The target is the plasmid replication, integration and excision activator from Nocardia.

Target sequence: MANDSKTPDIRKTFRFAVDFADFFREGLYQMGPVRPDLEYTGNPDRPGPQKRDELTGALVWKATVSDPGERNARRASYEVLLLSDTEPEPTTPEIAPGIRPIALKEVTVQPRVGGQGEFKYLTYTVRATGYATPPGSGNRSAGSSGAGKTAA

Starting binder sequence: NKREELFKKYEKKYDKLFERLAEVREKLGSDPERAREIQKKFLKKFLKLMEEYSEKEDELEEEEEEEEEEEEEE

Modelled complex:
């Protein structure tokens, strides 16, 4: 049995599970649609098959997000990966054209190096298995006033 | 330069963090419950390093802005 905890690949296979609200304390905003993460074939007119996650085997989707809690401007907007065999459907309405607040479920982060050469920086890959329903976002009439549309 | 030095400093801290994680996992063997406890402990250390790194990057950006303002005033 392979019992080797000194494998050189721990950085490539290790993912930290995080609580969405703790990690994204100022929320997270999706810019534009979710789209499949396709393998590059050398020809942008002939995209490859959709990538599968090496650890879970699920299809990989990507979405661009703005992270208002991120203090480093170079990391304020980035892509998150969604791992799902079906196209993830957002659980929240847009608040402006092409912009919606989102919450994610089963979030992991994996440290990595971004950039090249002398412009390297430390960052991380964010993965989730789908959208979550943030408190109070999916039903504005959560109040019990009897009106179909309530304040809040 | 200062940004590259900051990156190398924290890259070494990340390397040490993962070396310690690998050592601890080797000593634990195949106990999945204790492996989860160790991963939660290292998550806290990782998050602390990321916060420190982010703060230092912000400080460098602020220093660069202040130096530019001082040069314009001369």
């Amino acid at each position: 049995m392979a019992n080797d905890s000194k494998t050189p690949d721990i950085r490539k296979t290790f993912r930290f599970a995080v609580d969405f609200a703790d990690f994204f304390r100022e929320g997270l905003y999706q810019m534009g649609p979710v789209r499949p993460d396709l393998e590059y074939t050398g020809n942008p007119d002939r995209p490859g098959p959709q990538k599968r996650d090496e650890l879970t085997g699920a299809l990989v989707w990507k979405a661009t997000v703005s992270d208002p809690g991120e203090r480093n401007a170079r990391r304020a907007s980035y892509e998150v990966l969604l791992l799902s065999d079906t196209e993830p459907e957002p659980t929240t309405p847009e608040i402006a054209p092409g912009i919606r607040p989102i919450a994610l479920k089963e979030v992991t982060v994996q440290p990595r190096v971004g950039g090249q050469g002398e412009f390297k920086y430390l960052t991380y890959t964010v993965r989730a298995t789908g959208y979550a329903t943030p408190p109070g976002s999916g039903n504005r009439s959560a109040g019990s006033s009897g009106a179909g549309k309530t304040a809040a | 330069n200062k940004r590259e030095e900051l990156f190398k400093k924290y890259e070494k801290k990340y390397d040490k963090l993962f070396e310690r994680l690998a050592e601890v996992r080797e000593k634990l063997g195949s106990d999945p419950e204790r492996a989860r406890e160790i991963q939660k402990k290292f998550l806290k250390k990782f998050l602390k390093l990321m916060e420190e790194y982010s703060e230092k990057e912000d400080e460098l950006e602020e220093e660069e802005e202040e130096e530019e303002e001082e040069e314009e005033e001369e």

All structures and binding effects described here are predicted by computation, and none is measured in the laboratory.

The first variant is L21D, in the binder's first helix, where the leucine rests against the target's I10 and F14. When L21D is introduced, the predicted complex is far weaker. The aspartate only grazes F14 and loses I10, and farther away the binder's F46 lets go of the target's F16. A short, charged side chain is probably a poor partner for this greasy patch, since burying it means giving up water with nothing to pair with. The starting design remains the parent, the design on which the next swap is made.

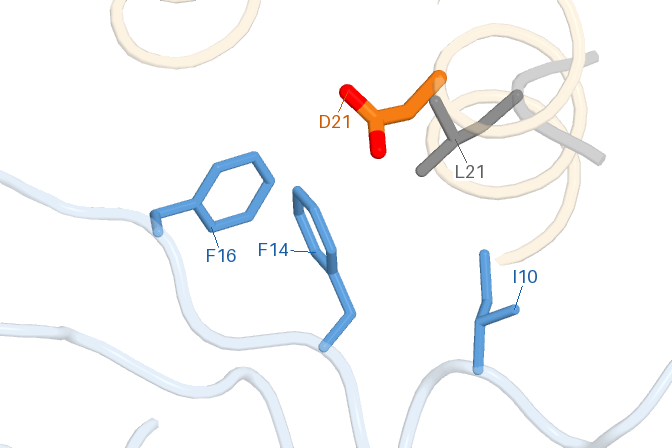
L21D beside the target's I10, F14 and F16, with the old side chain in gray, the new one in orange and target residues in blue. In every panel, a dashed line is a polar contact in that particular model; only those that persist from model to model count as bonds in the text.

S54W, in the second helix, replaces a serine that only brushes the target's N72 and R75. By the model's reckoning, this variant is a stronger binder than the parent. The tryptophan lies against the target's R75 and Y121 and forms a hydrogen bond to the backbone of L122. The likely reason is reach: the large ring spans space that serine leaves open, offering a flat face to the arginine and a polar NH to the target's strand. S54W is carried forward in the new parent.

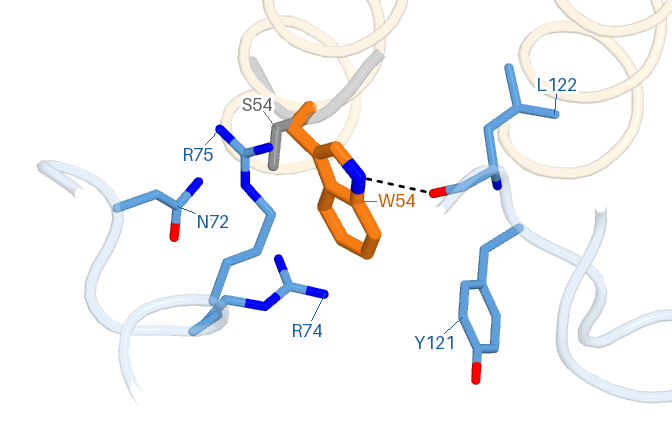
S54W with the target's N72, R74, R75, Y121 and L122, the old binder superposed on the new pose.

F7D changes a first-helix phenylalanine that nestles among the target's V113, K120, Y121 and L122. If F7D is applied to the binder, predicted binding drops sharply. The aspartate keeps only a glancing contact with K120. The binder's Y14 and F46 pick up some contacts, but its M50 loses the target's Y124 and its W54 loses Y121. The site appears to need a large, mostly nonpolar side chain, and a nearby lysine is not enough to make a carboxylate welcome. F7 stays.

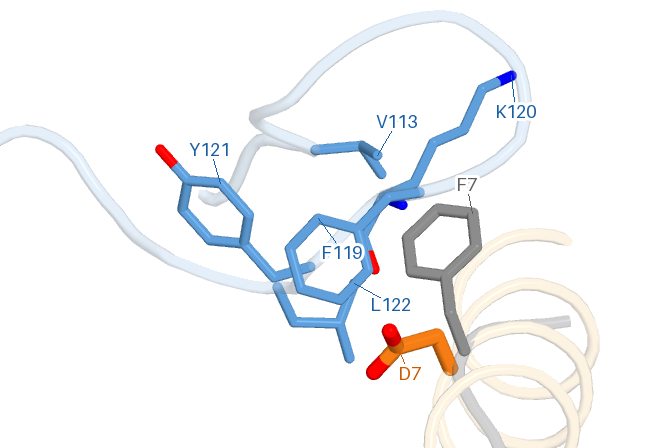
F7D among the target's V113, F119, K120, Y121 and L122.

D58E lengthens a second-helix aspartate that hydrogen-bonds to the target's loop residue N72. With D58E in place, the modelled complex is about as tight as before. The glutamate has the same charge but finds no lasting partner on the target. The lost hydrogen bond seems to be worth little, perhaps because water can readily replace it. The parent is unchanged.

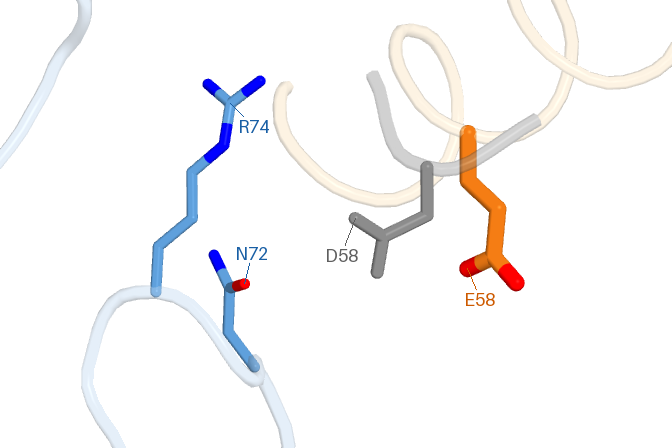
D58E near the target's N72 and R74.

E51W replaces a second-helix glutamate that has no stable contact with the target. The model rates the E51W variant about as good a binder as the parent. The tryptophan makes no stable contact either. Position 51 is less than a helical turn from W54, but a large ring evidently adds little unless it meets the target's surface. The swap is not kept.

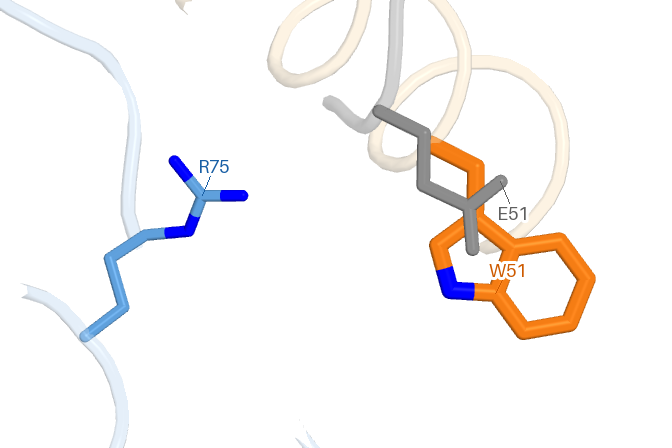
E51W and the target's R75.

Y53D removes a second-helix ring that leans on the target's Y121 and L122. If this swap is applied, binding is expected to stay roughly flat. The aspartate gives up that packing and instead hydrogen-bonds to the backbone of L122. Elsewhere, the binder's Y14 gains the target's R11 and R112 and its E4 meets E118, while its F46 and W54 lose F16 and Y121, respectively. These changes may offset one another, or the ring at 53 may simply contribute little. The parent keeps Y53.

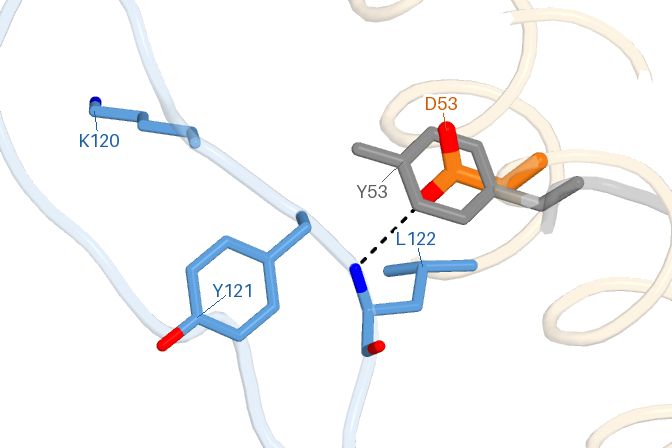
Y53D beside the target's K120, Y121 and L122.

M50L swaps a second-helix methionine that lies against the target's strand residues T123 and Y124. When M50L is introduced, the predicted complex is essentially no different. The leucine holds Y124 and trades T123 for L122, and the binder's F46 also reaches Y124. One hydrophobic side chain seems to stand in for another of similar size, shifting the contact without improving the fit. M50L is not adopted.

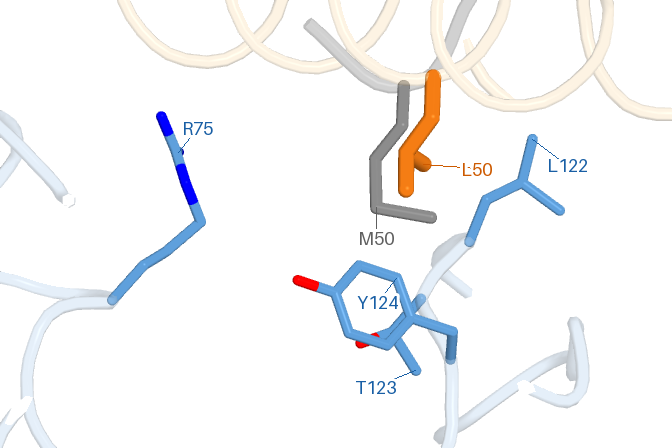
M50L with the target's R75, L122, T123 and Y124.

Y10R, in the first helix, replaces a tyrosine in marginal contact with the target's L122. By the model's reckoning, the Y10R variant binds more weakly than the parent. The arginine is just as marginal against L122. The binder's W54 loses the target's Y121, while its F46 and M50 gain Y124 and L122, respectively. These contacts do not readily explain the drop. The tyrosine may help support the neighboring binder residues F7 and Y14, or a positive charge may be unwelcome facing an arginine-bearing surface. Y10 stays.

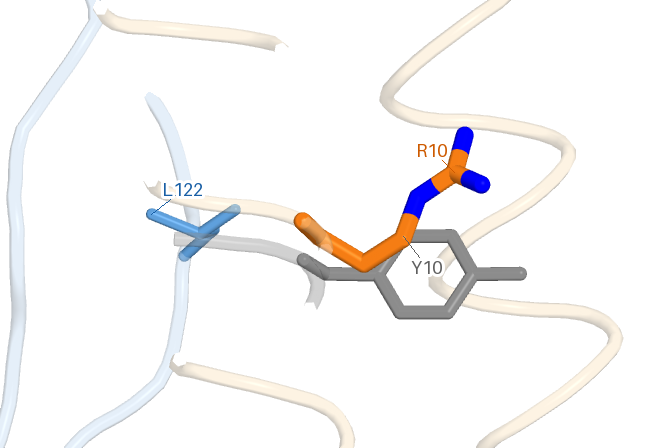
Y10R next to the target's L122.

F7Y adds a hydroxyl to the binder ring that sits among the target's V113, K120, Y121 and L122. If F7Y is applied, computed binding holds about level. The tyrosine keeps all the same partners, and the binder's F46 and M50 add contacts with the target's Y124 and L122. Taken with F7D, this suggests that the ring does the work at position 7, with room for a hydroxyl but no reward for it. The parent retains phenylalanine.

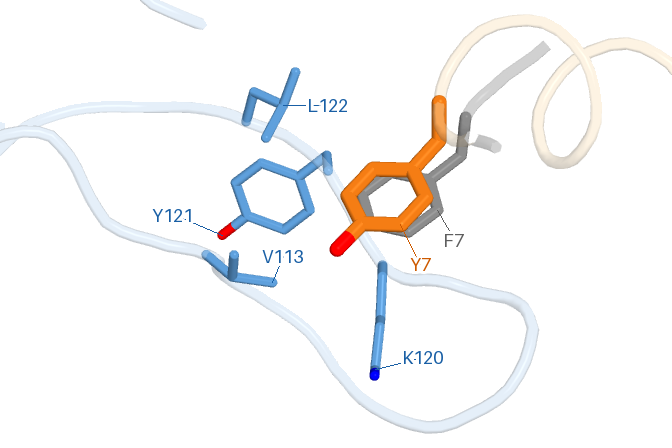
F7Y among the target's V113, K120, Y121 and L122.

Q39W enlarges a second-helix glutamine that rests on the target's loop residue F14. With Q39W introduced, the predicted complex is about as tight as the parent's. The tryptophan also rests on F14 and recruits no new partner, although the binder's F46 and M50 again reach the target's Y124 and L122. An aromatic pairing looks attractive, but glutamine may already cover as much of F14 as this position can reach. The swap is dropped.

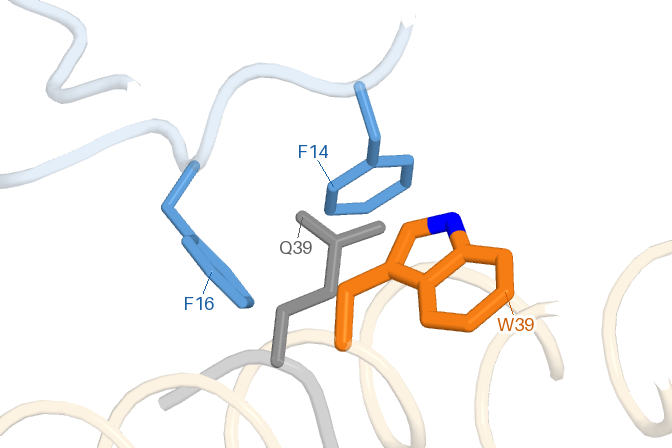
Q39W beside the target's F14 and F16.

M50I puts isoleucine in place of the binder methionine that contacts the target's T123 and Y124. In the model, the M50I variant is a stronger binder than the parent. The isoleucine keeps both partners and adds L122. On the other helix, the binder's Y14 now hydrogen-bonds to the backbone of the target's P111 and R112 and lies against R112, though W54 loses the target's Y121. Since leucine is just as large and hydrophobic yet brings no gain, shape is the likely cause: isoleucine branches close to the backbone and may seat the binder more snugly on the strand. The new parent carries S54W/M50I.

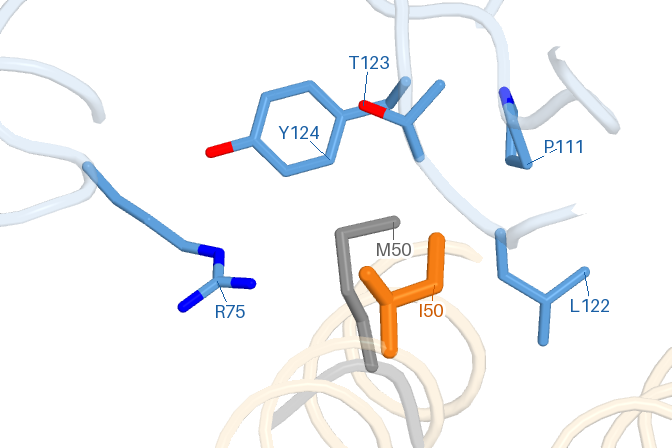
M50I with the target's R75, P111, L122, T123 and Y124.

K8N changes a first-helix lysine that makes no lasting contact with the target. If K8N is applied, predicted binding hardly moves. The asparagine stays out of contact too, which fits a position facing solvent. A distant salt bridge between the binder's E65 and the target's R74 disappears at no evident cost. The parent is unchanged.

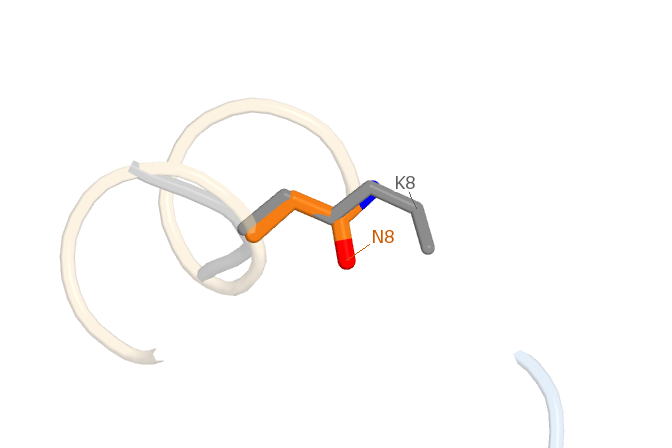
K8N, with no target residue close enough to be drawn.

E11S shortens a first-helix glutamate that just skims the target's L122. When E11S is introduced, the modelled complex is weaker. The serine still skims L122, so the direct contact does not account for the loss. The binder's Y14, however, slips off the target's R112 and V113, and its L43 moves from V109 to V18; new contacts from its Q39 and F46 do not appear to compensate. Glutamate favors a helix more than serine does and may help hold Y14, one turn away, in position. E11 stays.

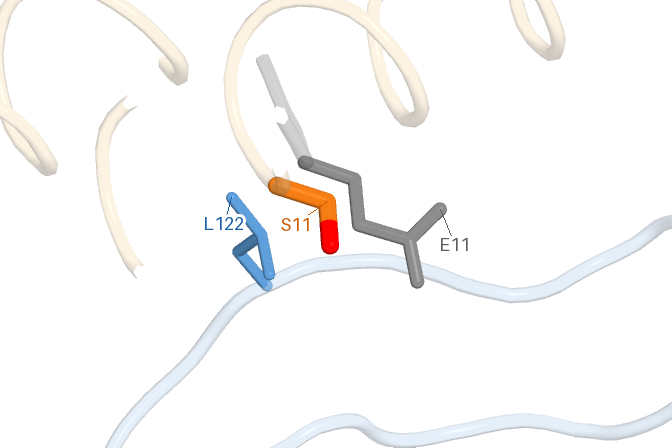
E11S next to the target's L122.

E4M replaces a glutamate near the start of the binder that sits close to a like charge, the target's E118. By the model's reckoning, the E4M variant binds about as well as the parent. The methionine removes that repulsion and leans on E118. Meanwhile, the binder's E51 comes near the target's E70, another like charge, and its E65 loses the salt bridge to R74. The original repulsion is probably mild, as water screens charges at the edge of an interface. The swap is not kept.

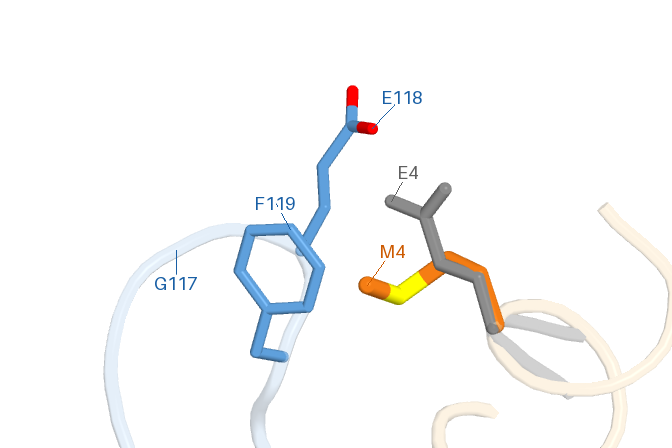
E4M near the target's G117, E118 and F119.

E19D trims a first-helix glutamate that only grazes the target's R11. If E19D is applied, binding is predicted to stay about the same. The aspartate forms a salt bridge with R11, and the backbone of the binder's D15 hydrogen-bonds to the same arginine. At the other end, the binder's D58 settles against the target's R74 as E65 releases it. D15 already pairs with R11, so a further acid may have little to add. The parent keeps E19.

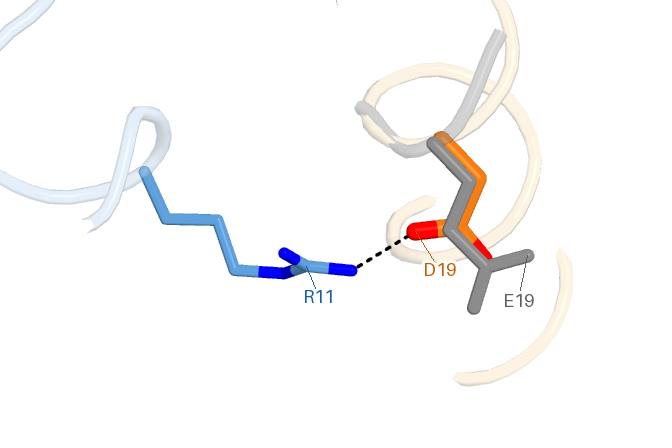
E19D beside the target's R11.

Y53F takes the hydroxyl off the binder ring that lies against the target's Y121 and L122. With Y53F introduced, the predicted complex is much the same. The phenylalanine keeps both partners, while the binder's N1 gains a hydrogen bond to the target's E118 and its E65 loses R74. Aspartate was also tolerated here in an earlier parent, so neither the hydroxyl nor the ring seems essential. The swap is not adopted.

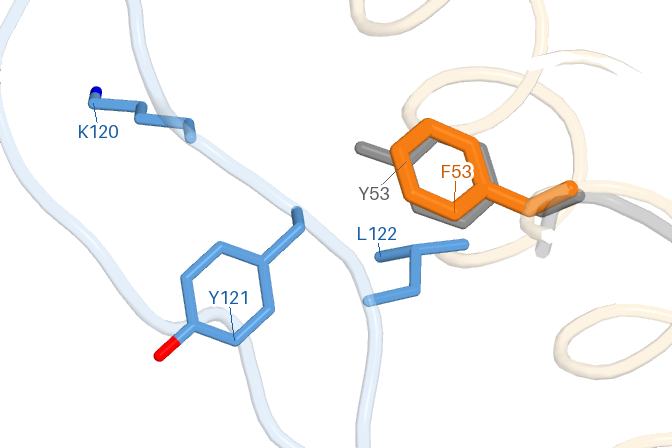
Y53F beside the target's K120, Y121 and L122.

The best design overall carries S54W/M50I and is predicted to bind far better than the starting design, with a confidently modelled interface.

Final binder sequence: NKREELFKKYEKKYDKLFERLAEVREKLGSDPERAREIQKKFLKKFLKLIEEYWEKEDELEEEEEEEEEEEEEE

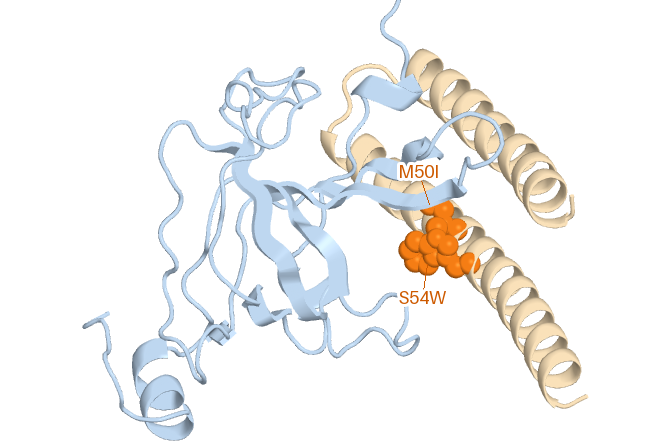
The whole final complex, with the target in pale blue, the binder in pale orange and the changed side chains, I50 and W54, as orange spheres.

Against this target, the predictions favor two helices that lay nonpolar side chains across its strands and the neighboring hydrophobic patch. Binder position 7 needs an aromatic ring, phenylalanine or tyrosine, against the target's V113 and K120 to L122. Position 21 favors a hydrophobic residue such as leucine against the target's I10 and F14. At position 50, isoleucine suits the target's L122 to Y124 better than methionine or leucine. At position 54, tryptophan bridges the target's R75 and that same strand, with a hydrogen bond to the L122 backbone.

The binder's Y14, F18, F42, L43, F46 and L47 fill out the interface around the target's P111, F16 and F23, though no variant tests them directly. Acidic binder residues line the edges, with D15 facing the target's R11, and E57, D58, E61 and E65 facing R74 and R75. Individual polar contacts at these edges come and go with little predicted effect.

The predictions most strongly disfavor aspartate at binder positions 7 and 21. They also disfavor arginine at 10 and serine at 11, even though the original residues hardly meet the target. The swaps tried at 4, 8, 19, 39, 51, 53 and 58 are tolerated but bring no predicted gain, so added bulk appears to pay only where it reaches target surface that is not already covered.